Biochemist: A lone arginine sits among the glutamates of this site on a sulfurtransferase from Gammaproteobacteria, and our binder is a nanobody.

The target sequence is: MVLQLDDSGYLNDLEDWDEGTAYQLAQLESIQLTEEHWELIELARLYYVEFDHAPAMRPLVKWVKQIAGPKKGNSIYLHKLFPVSPAKQLARISGLPKPTKCL

The starting binder is: EVQLLESGGGEVQPGGSLRLSCAASGFTISGDLSSWYRQAPGKQREWVSTITSGGSTDYAESVKGRFTISRDNAKNTLYLQMSSLRAEDTAVYYCATIVRSSPGSWGGASLYWGQGTLVTVKP

Predicted complex (target, then binder):
């Protein structure tokens, strides 16, 4: 129930994440999670499984486009759902580390 | 445990139609993002179509207007209705779905693939 976050709003222990935690994290961002948000959360977590880091904005757009198509794989759609900073907000809400351009 | 089984492929003449099916087991397809991909001989696998958990659909430009993706929740089955088929549509067609992780999975989601069904459009 109690979230343990770093100074930037990321979970201290990524293994503590679950669906309930995602709703709590979204509330901190003033976001009401919809089915469209959950699709992006699942895609971000799939990216993390594949590449062992959270996607920055450009790789995120490409990843969403490749899997869900161009209607959703674009900057406008991502900002509609995560209006402040899509890659960072999505990573926080998805229980992932801060996005990096890392190798 | 999680399985996707494609069927409905075969030979067809140009301009013909086929309906591909992808039966899901070990999970409920209605809550997941599902896609069709295809791979022609000697080419890389390419995205064809996606239906999202909310029912929103999208298509590759090469198939838009000719193919329709759909999902039947009662049968736990994904479909691809193909019409106006062309020789360049010849490929092995794969369904894929993102399944939400079970409790205790640290990856969160997994992408599962079927074995494929061959569609041949005669020249």
């Amino acid at each position: 129930m109690v979230l343990q976050l770093d100074d930037s709003g990321y979970l201290n222990d990524l293994e503590d994440w679950d669906e309930g935690t995602a709703y709590q994290l979204a509330q901190l961002e003033s976001i009401q999670l919809t089915e469209e948000h959950w699709e992006l959360i699942e895609l971000a977590r799939l990216y993390y499984v594949e590449f062992d880091h959270a996607p920055a904005m450009r790789p995120l757009v490409k990843w969403v486009k490749q899997i869900a198509g161009p209607k959703k794989g674009n900057s406008i759609y991502l900002h509609k759902l995560f209006p402040v900073s899509p890659a960072k907000q999505l990573a926080r809400i998805s229980g992932l580390p801060k996005p990096t351009k890392c190798l | 445990e999680v399985q996707l089984l494609e069927s409905g492929g075969g030979e067809v003449q140009p301009g013909g139609s086929l309906r591909l099916s992808c039966a899901a087991s070990g999970f409920t397809i209605s809550g997941d993002l599902s896609s069709w991909y295809r791979q022609a001989p000697g080419k890389q696998r390419e995205w064809v179509s996606t239906i999202t958990s909310g029912g929103s659909t999208d298509y590759a430009e090469s198939v838009k207007g000719r193919f329709t993706i759909s999902r039947d929740n009662a049968k736990n089955t994904l479909y691809l209705q193909m019409s106006s088929l062309r020789a360049e549509d010849t490929a092995v067609y794969y369904c894929a779905t993102i399944v939400r992780s079970s409790p205790g999975s640290w990856g969160g989601a997994s992408l599962y693939w079927g074995q494929g069904t061959l569609v041949t459009v005669k020249p």

How do they meet?

Structural biologist: All structures and binding outcomes here are predictions, with no measurements behind them. Numbering runs sequentially along each chain, without an antibody scheme. The binder's CDR3 lies against the target helix bearing E42, that arginine, R45, and L46. CDR2 reaches target E39 and, with CDR1 and the framework, covers the target's I67 to K72, where a helix runs into a loop.

Biochemist: Binder S56, in CDR2, only grazes target K72. Does S56N leave binding intact?

Structural biologist: No, it impairs predicted binding, and the mutant has no reliable pose. The larger amide may fit poorly beside the lysine, but so faint a contact explains little.

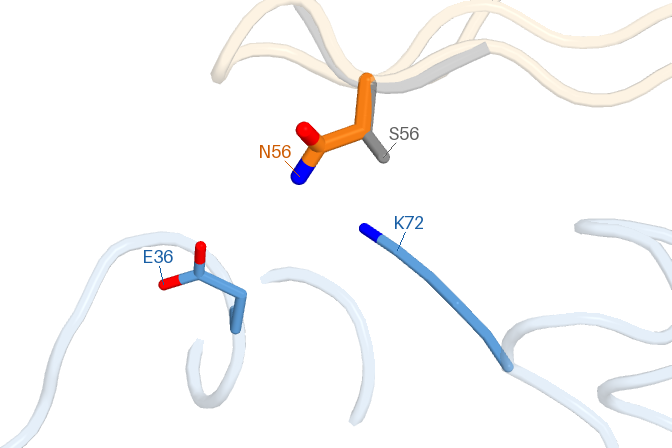
S56N on the baseline pose near target E36 and K72, with the old side chain gray, the new one orange and target residues blue. Each close-up shows one of several predicted models, with close polar atoms joined by dashes; a bond that most other predictions lack is treated as absent in the text.

Biochemist: D58, in CDR2, rests against target G69, P70 and K71 and hydrogen-bonds to the K71 backbone. W106, in CDR3, brushes target R45. Is D58V with W106H a gain, a loss or neutral?

Structural biologist: A predicted loss, with no dependable placement. Valine's side chain cannot hydrogen-bond, which may matter, though either swap could be responsible.

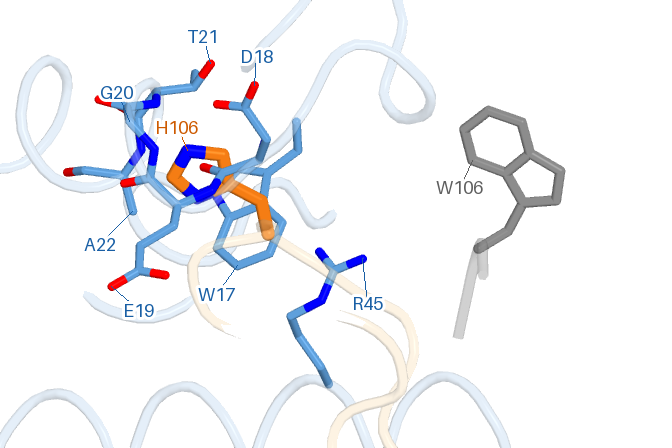
W106H on the baseline pose, near target W17, E19 and R45.

Biochemist: What would you anticipate from D58S alone, keeping a polar group against that target loop?

Structural biologist: A decline in modelled binding. No clear pose emerges, but serine is probably too short to reproduce aspartate's packing and backbone bond.

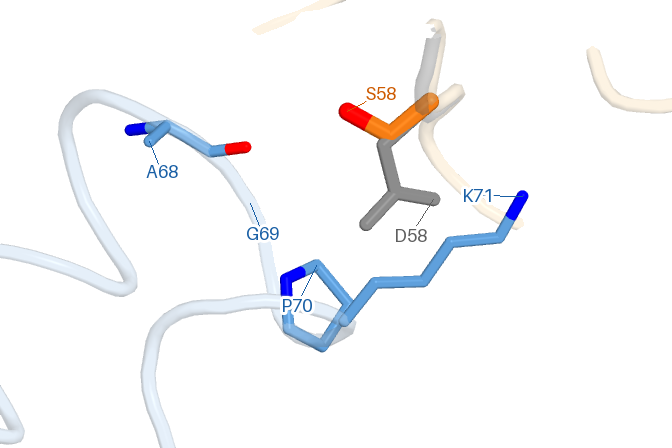
D58S on the baseline pose, beside target A68 to K71.

Biochemist: Does D58K, a longer side chain at the same loop contact, preserve binding?

Structural biologist: No, predicted binding weakens and the docking is uncertain. A positive charge near target K71 and K72 may be unwelcome, but neutral serine also loses, so aspartate's particular fit seems important.

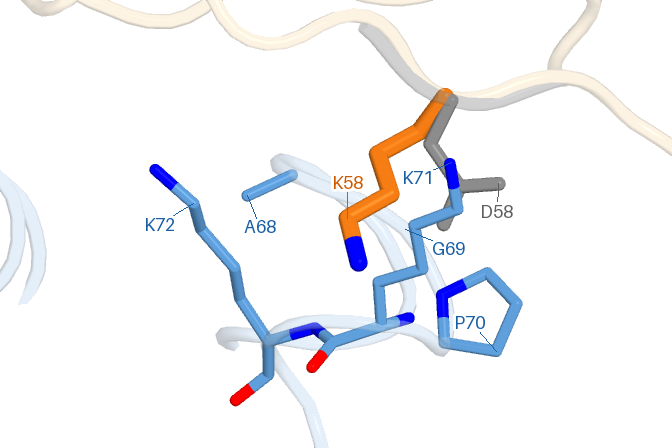
D58K on the baseline pose, beside target P70, K71 and K72.

Biochemist: S53, in CDR2, hydrogen-bonds to target E39 through side chain and backbone, while G107, in CDR3, skims target R45. How would you label S53K with G107F?

Structural biologist: As a computed loss, without a settled pose. Lysine could complement the glutamate, but it removes a short-range hydroxyl bond, and phenylalanine may crowd CDR3. I can't separate those effects.

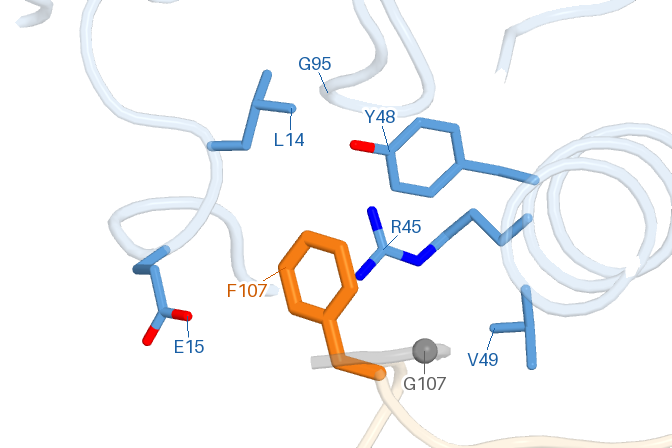
G107F near target E15, R45, Y48 and V49.

Biochemist: R100, in CDR3, forms a salt bridge with target E42. What do you expect of R100S?

Structural biologist: Weaker predicted binding, and no trustworthy pose. Serine has neither the charge nor the reach for that bridge, which is the likely cost.

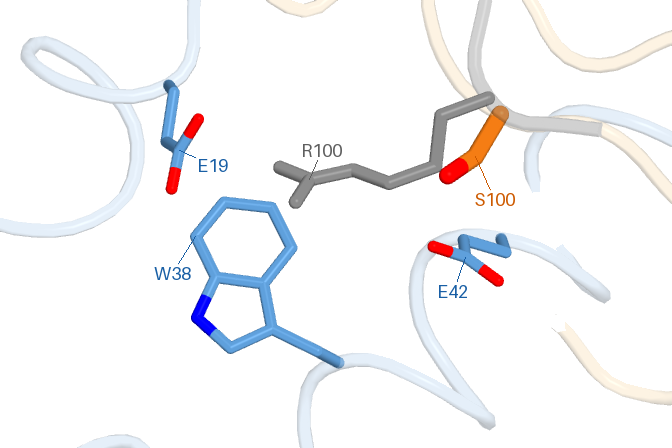
R100S on the baseline pose, near target E19, W38 and E42.

Biochemist: Binder G107 lies lightly against target R45, and binder L111 packs against target L46. Does binding hold with G107I and L111T?

Structural biologist: No, it is predicted to suffer, and the placement is unresolved. Threonine offers the target leucine less hydrophobic surface, while branched isoleucine may restrict CDR3. Either could contribute.

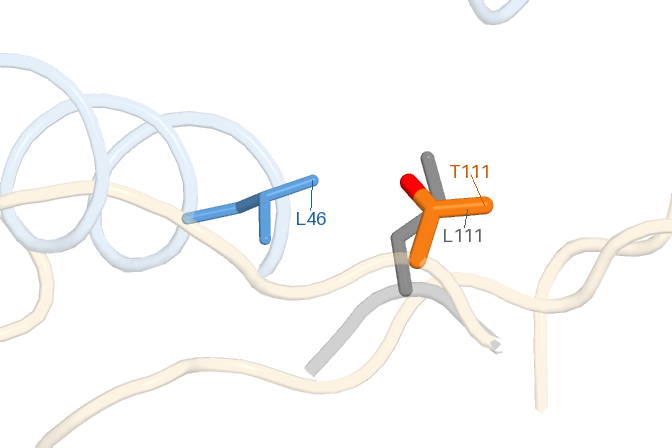
L111T on the baseline pose, beside target L46.

Biochemist: Binder I98 sits against target E42 and L46, next to the R100 salt bridge. Gain, loss or neutral for I98W with R100H?

Structural biologist: A loss in the predictions, with no convincing pose. Tryptophan may be too bulky against the helix, and mostly neutral histidine is probably a poor substitute for arginine.

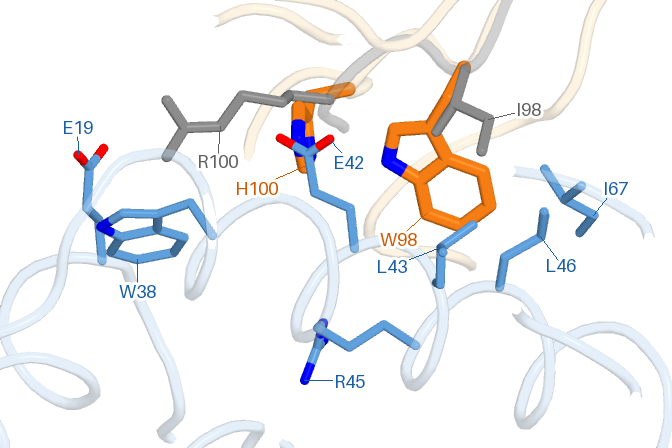
I98W and R100H on the baseline pose, near target W38, E42 and L46.

Biochemist: What would you anticipate from G107A, adding only a methyl where glycine grazes target R45?

Structural biologist: A predicted decline, with the binder's position in doubt. The contacts don't explain it, though CDR3 in this sequence context may prefer glycine's flexibility.

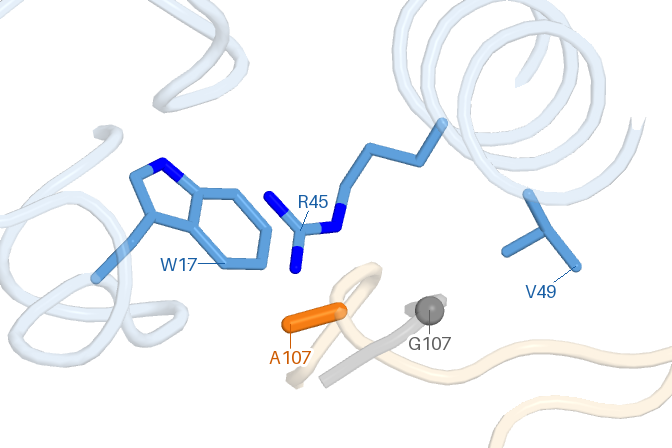
G107A on the baseline pose, near target W17, R45 and V49.

Biochemist: Binder W106 makes only glancing contact with target R45. Does W106Y leave binding intact?

Structural biologist: Yes, and it improves predicted binding, so this becomes the baseline. Y106 packs against target W38 and E42, although binder L111 loses its packing with target L46. The smaller ring seems to settle where tryptophan does not.

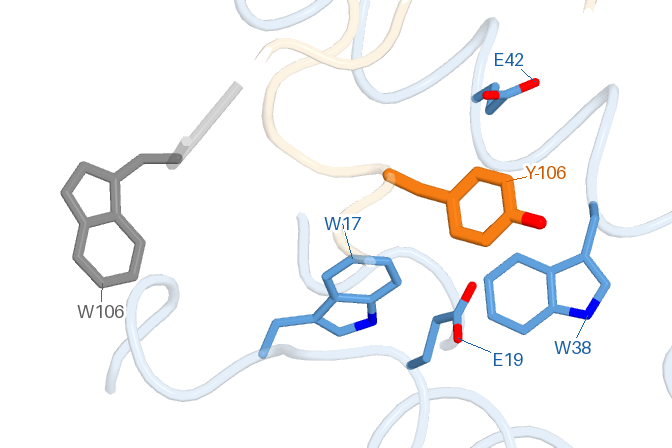
W106Y near target W38 and E42, with the old binder laid onto the new pose.

Biochemist: Its CDR3 neighbour S105 has no consistent target contact. How would you label S105D?

Structural biologist: A large predicted loss, leaving no credible pose. No lost contact accounts for it. Perhaps the glutamate-rich surface repels the added charge, or CDR3 changes shape.

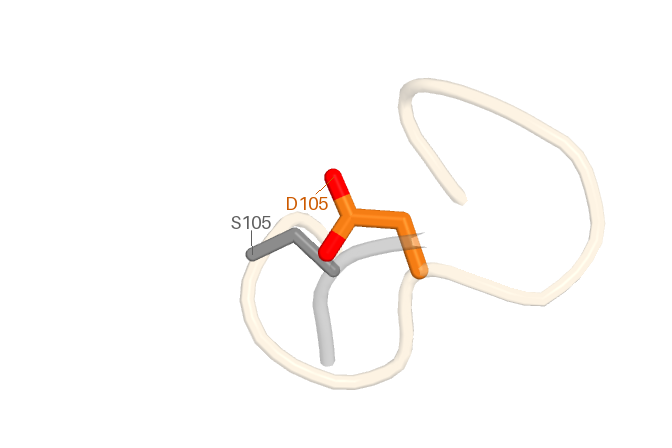
S105D, with no target residue close enough to draw.

Biochemist: T50, in CDR2, hydrogen-bonds to the target's I67 backbone and touches its A68. Binder Y106 lies on target W38 and E42. What do you expect from T50L with Y106N?

Structural biologist: A steep decline in computed binding, with no reliable docking. Leucine lacks the hydroxyl and asparagine the ring, so two separate patches may weaken together.

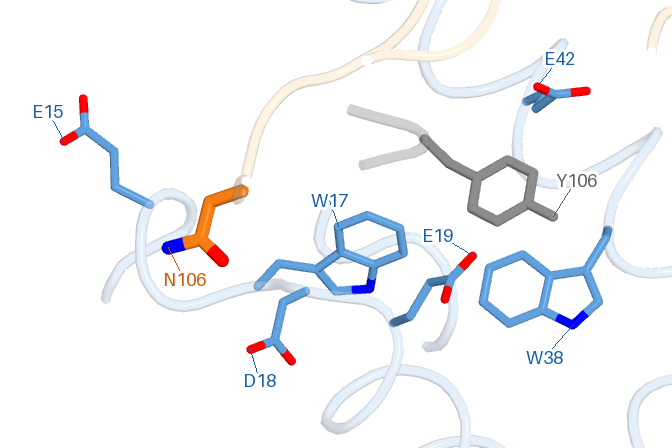
Y106N on the baseline pose, near target W17, W38 and E42.

Biochemist: In this baseline, binder G107 brushes target W17 and R45, and binder A109 just reaches target L46. Does binding survive G107A with A109V?

Structural biologist: Yes, and it is predicted to improve greatly, so both swaps join the baseline. V109 packs against target R45 and L46, and the backbones of binder Y106 and A107 hydrogen-bond to R45. Binder L111 regains target L46, and the binder's G54 backbone bonds to target E35. Valine may seat CDR3 so that its backbone can meet the arginine. G107A alone loses in the starting binder, so context appears to matter, but neither swap can take sole credit.

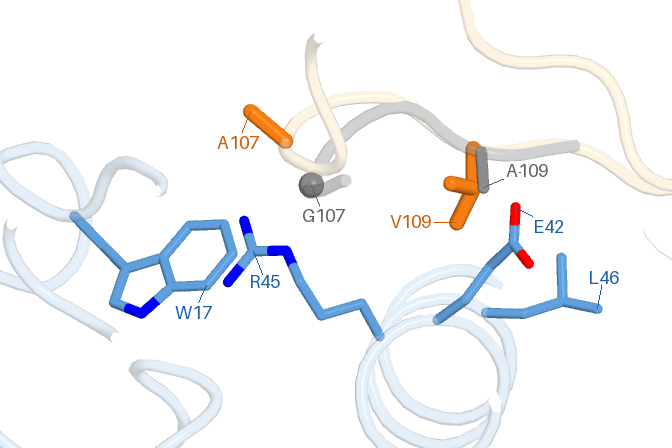
G107A and A109V beside target W17, E42, R45 and L46.

Biochemist: Binder D58 still holds the target's G69 to K71 loop, and A107 has that backbone bond to target R45. Gain, loss or neutral for D58F with A107D?

Structural biologist: A heavy predicted loss, with the pose undetermined. Phenylalanine replaces a compact polar contact with bulk. Aspartate at 107 might pair with the arginine, but may also be repelled by nearby target glutamates.

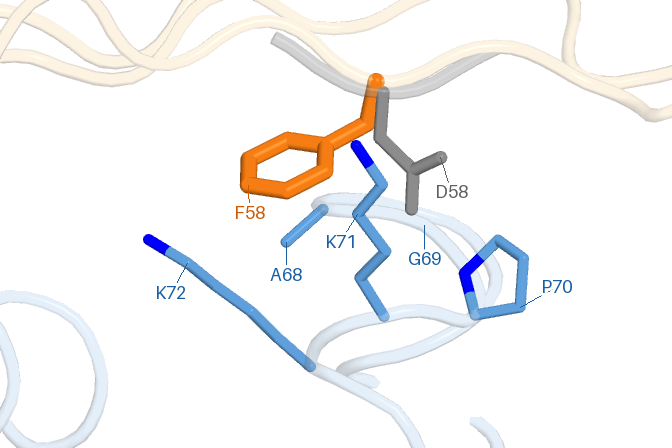
D58F on the baseline pose, beside target A68 to K72.

Biochemist: Binder R100 now only skims target E42, as binder S110 does target L46. What would you anticipate from R100Y with S110T?

Structural biologist: A sharp drop in modelled binding, and no clear placement. Such light contacts hardly explain it. Arginine's charge may help even at a distance, or threonine's branch may disturb CDR3.

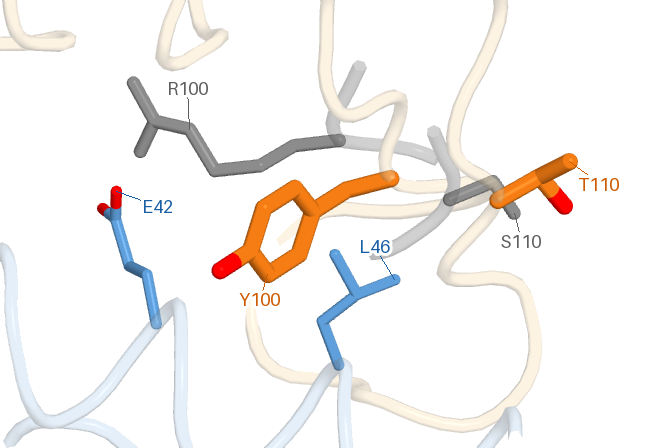
R100Y and S110T near target E42 and L46.

Biochemist: Binder G108 has no lasting target contact, while V109 rests on target R45 and L46. Do G108Y and V109P leave binding intact?

Structural biologist: Yes, predicted binding improves, and the pair enters the baseline. P109 packs against target E42 as well as R45 and L46, while Y108 grazes target E15 and R45. Binder L33 loses its packing with target A68. Proline may stiffen CDR3 in a shape that suits the helix, though replacing glycine could also help.

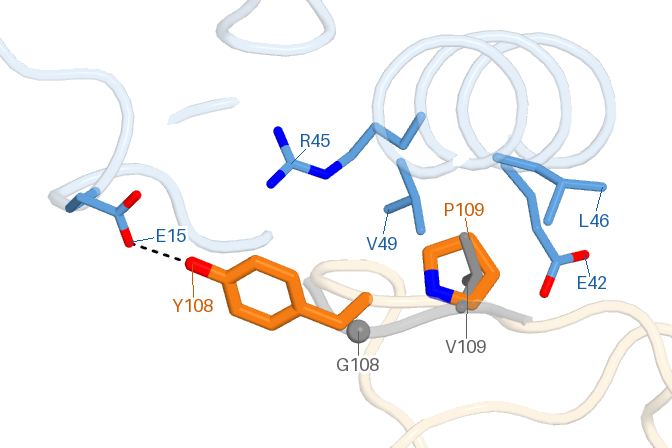
G108Y and V109P near target E15, E42, R45 and L46.

Biochemist: Binder D58 keeps its loop packing and bond to target K71, and S105 now brushes target E19. How would you label D58S with S105D?

Structural biologist: A large computed loss. S58 bonds to the target's A68 backbone instead, and binder W47 gains packing on that alanine, but binder T57 loses its backbone bond to target K71. D105 finds no stable partner. The shorter serine seems to shift the grip on the loop, and target E19 may repel the aspartate. Each swap also loses alone in earlier baselines.

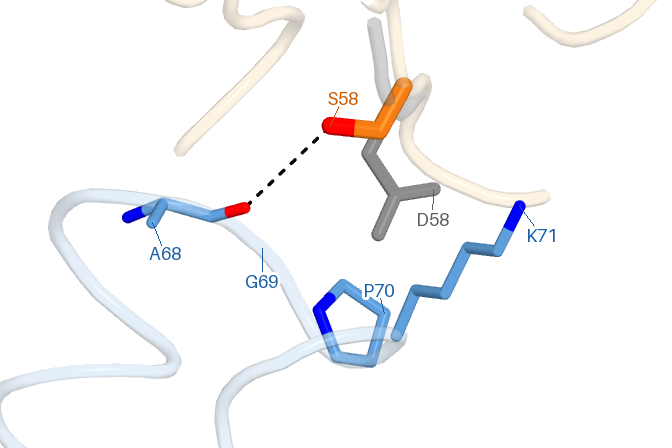
D58S beside target A68, G69, P70 and K71.

Biochemist: Binder S105 and Y108 make only light contacts, the first with target E19 and the second with target E15 and R45. What do you expect from S105N with Y108G?

Structural biologist: A large decline in predicted binding. N105 has no persistent contact, and G108 skims target R45 and V49. Binder Y106 loses its backbone bond to target E19, and binder I98 its packing on target E42. Binder D32 no longer sits close to the like charge of E42, but that apparently doesn't compensate. Either swapped position may help shape CDR3 for its neighbours.

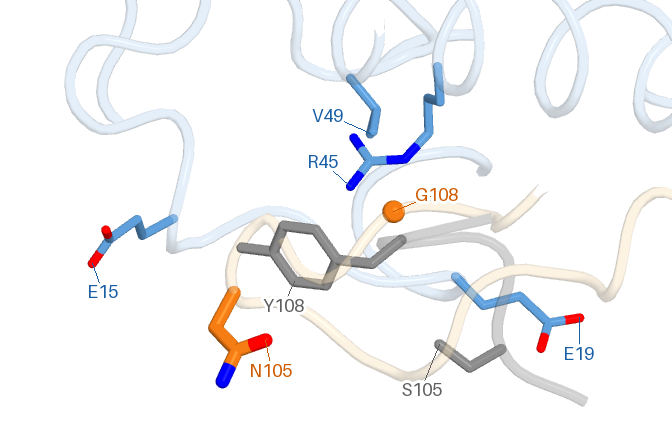
S105N and Y108G near target E15, E19, R45 and V49.

Biochemist: With binder D58 on the target's G69 to K71 loop and I98 against target E42 and L46, do D58R and I98Y preserve binding?

Structural biologist: No, they severely impair it in the predictions, and no firm pose remains. Arginine brings positive charge toward the target lysines, and tyrosine may crowd the helix. Their shares are unknown.

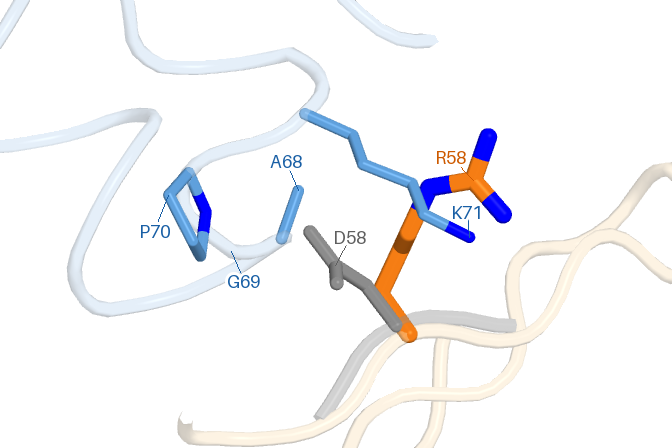
D58R on the baseline pose, beside target A68 to K71.

Biochemist: Which design comes out best overall?

Structural biologist: The one carrying W106Y, G107A, G108Y and A109P, which is predicted to bind far better than the start.

Its sequence is: EVQLLESGGGEVQPGGSLRLSCAASGFTISGDLSSWYRQAPGKQREWVSTITSGGSTDYAESVKGRFTISRDNAKNTLYLQMSSLRAEDTAVYYCATIVRSSPGSYAYPSLYWGQGTLVTVKP

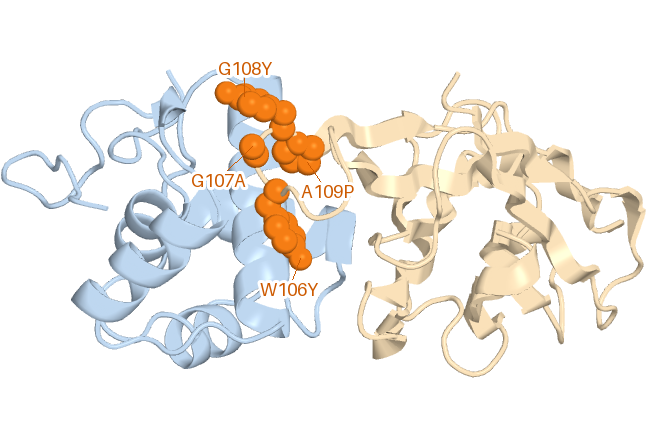
The whole final complex, with the target pale blue, the binder pale orange and side chains that differ from the start as orange spheres.

Biochemist: So what does this target want from a binder?

Structural biologist: The predictions favor a CDR3 fitted closely to the helix bearing target E42, R45 and L46. Binder I98, P109 and L111 supply nonpolar packing, and R100 a positive charge for E42. Tyrosine at binder 106 lies against target W17, E19, W38 and E42, while its backbone and that of A107 bond to R45.

Elsewhere they favor small polar side chains. Binder S35 and T50 bond to the target's I67 backbone, and binder T52, S53 and S56 to target E39, E35 and K72 respectively. Binder D58 fits the target's G69 to K71 loop alongside the aromatic framework residue W47.

They argue against replacing binder D58 or R100, or putting aspartate at 105. Aromatics at 98 and large side chains at 107 also look unfavorable, although that evidence comes only from paired swaps.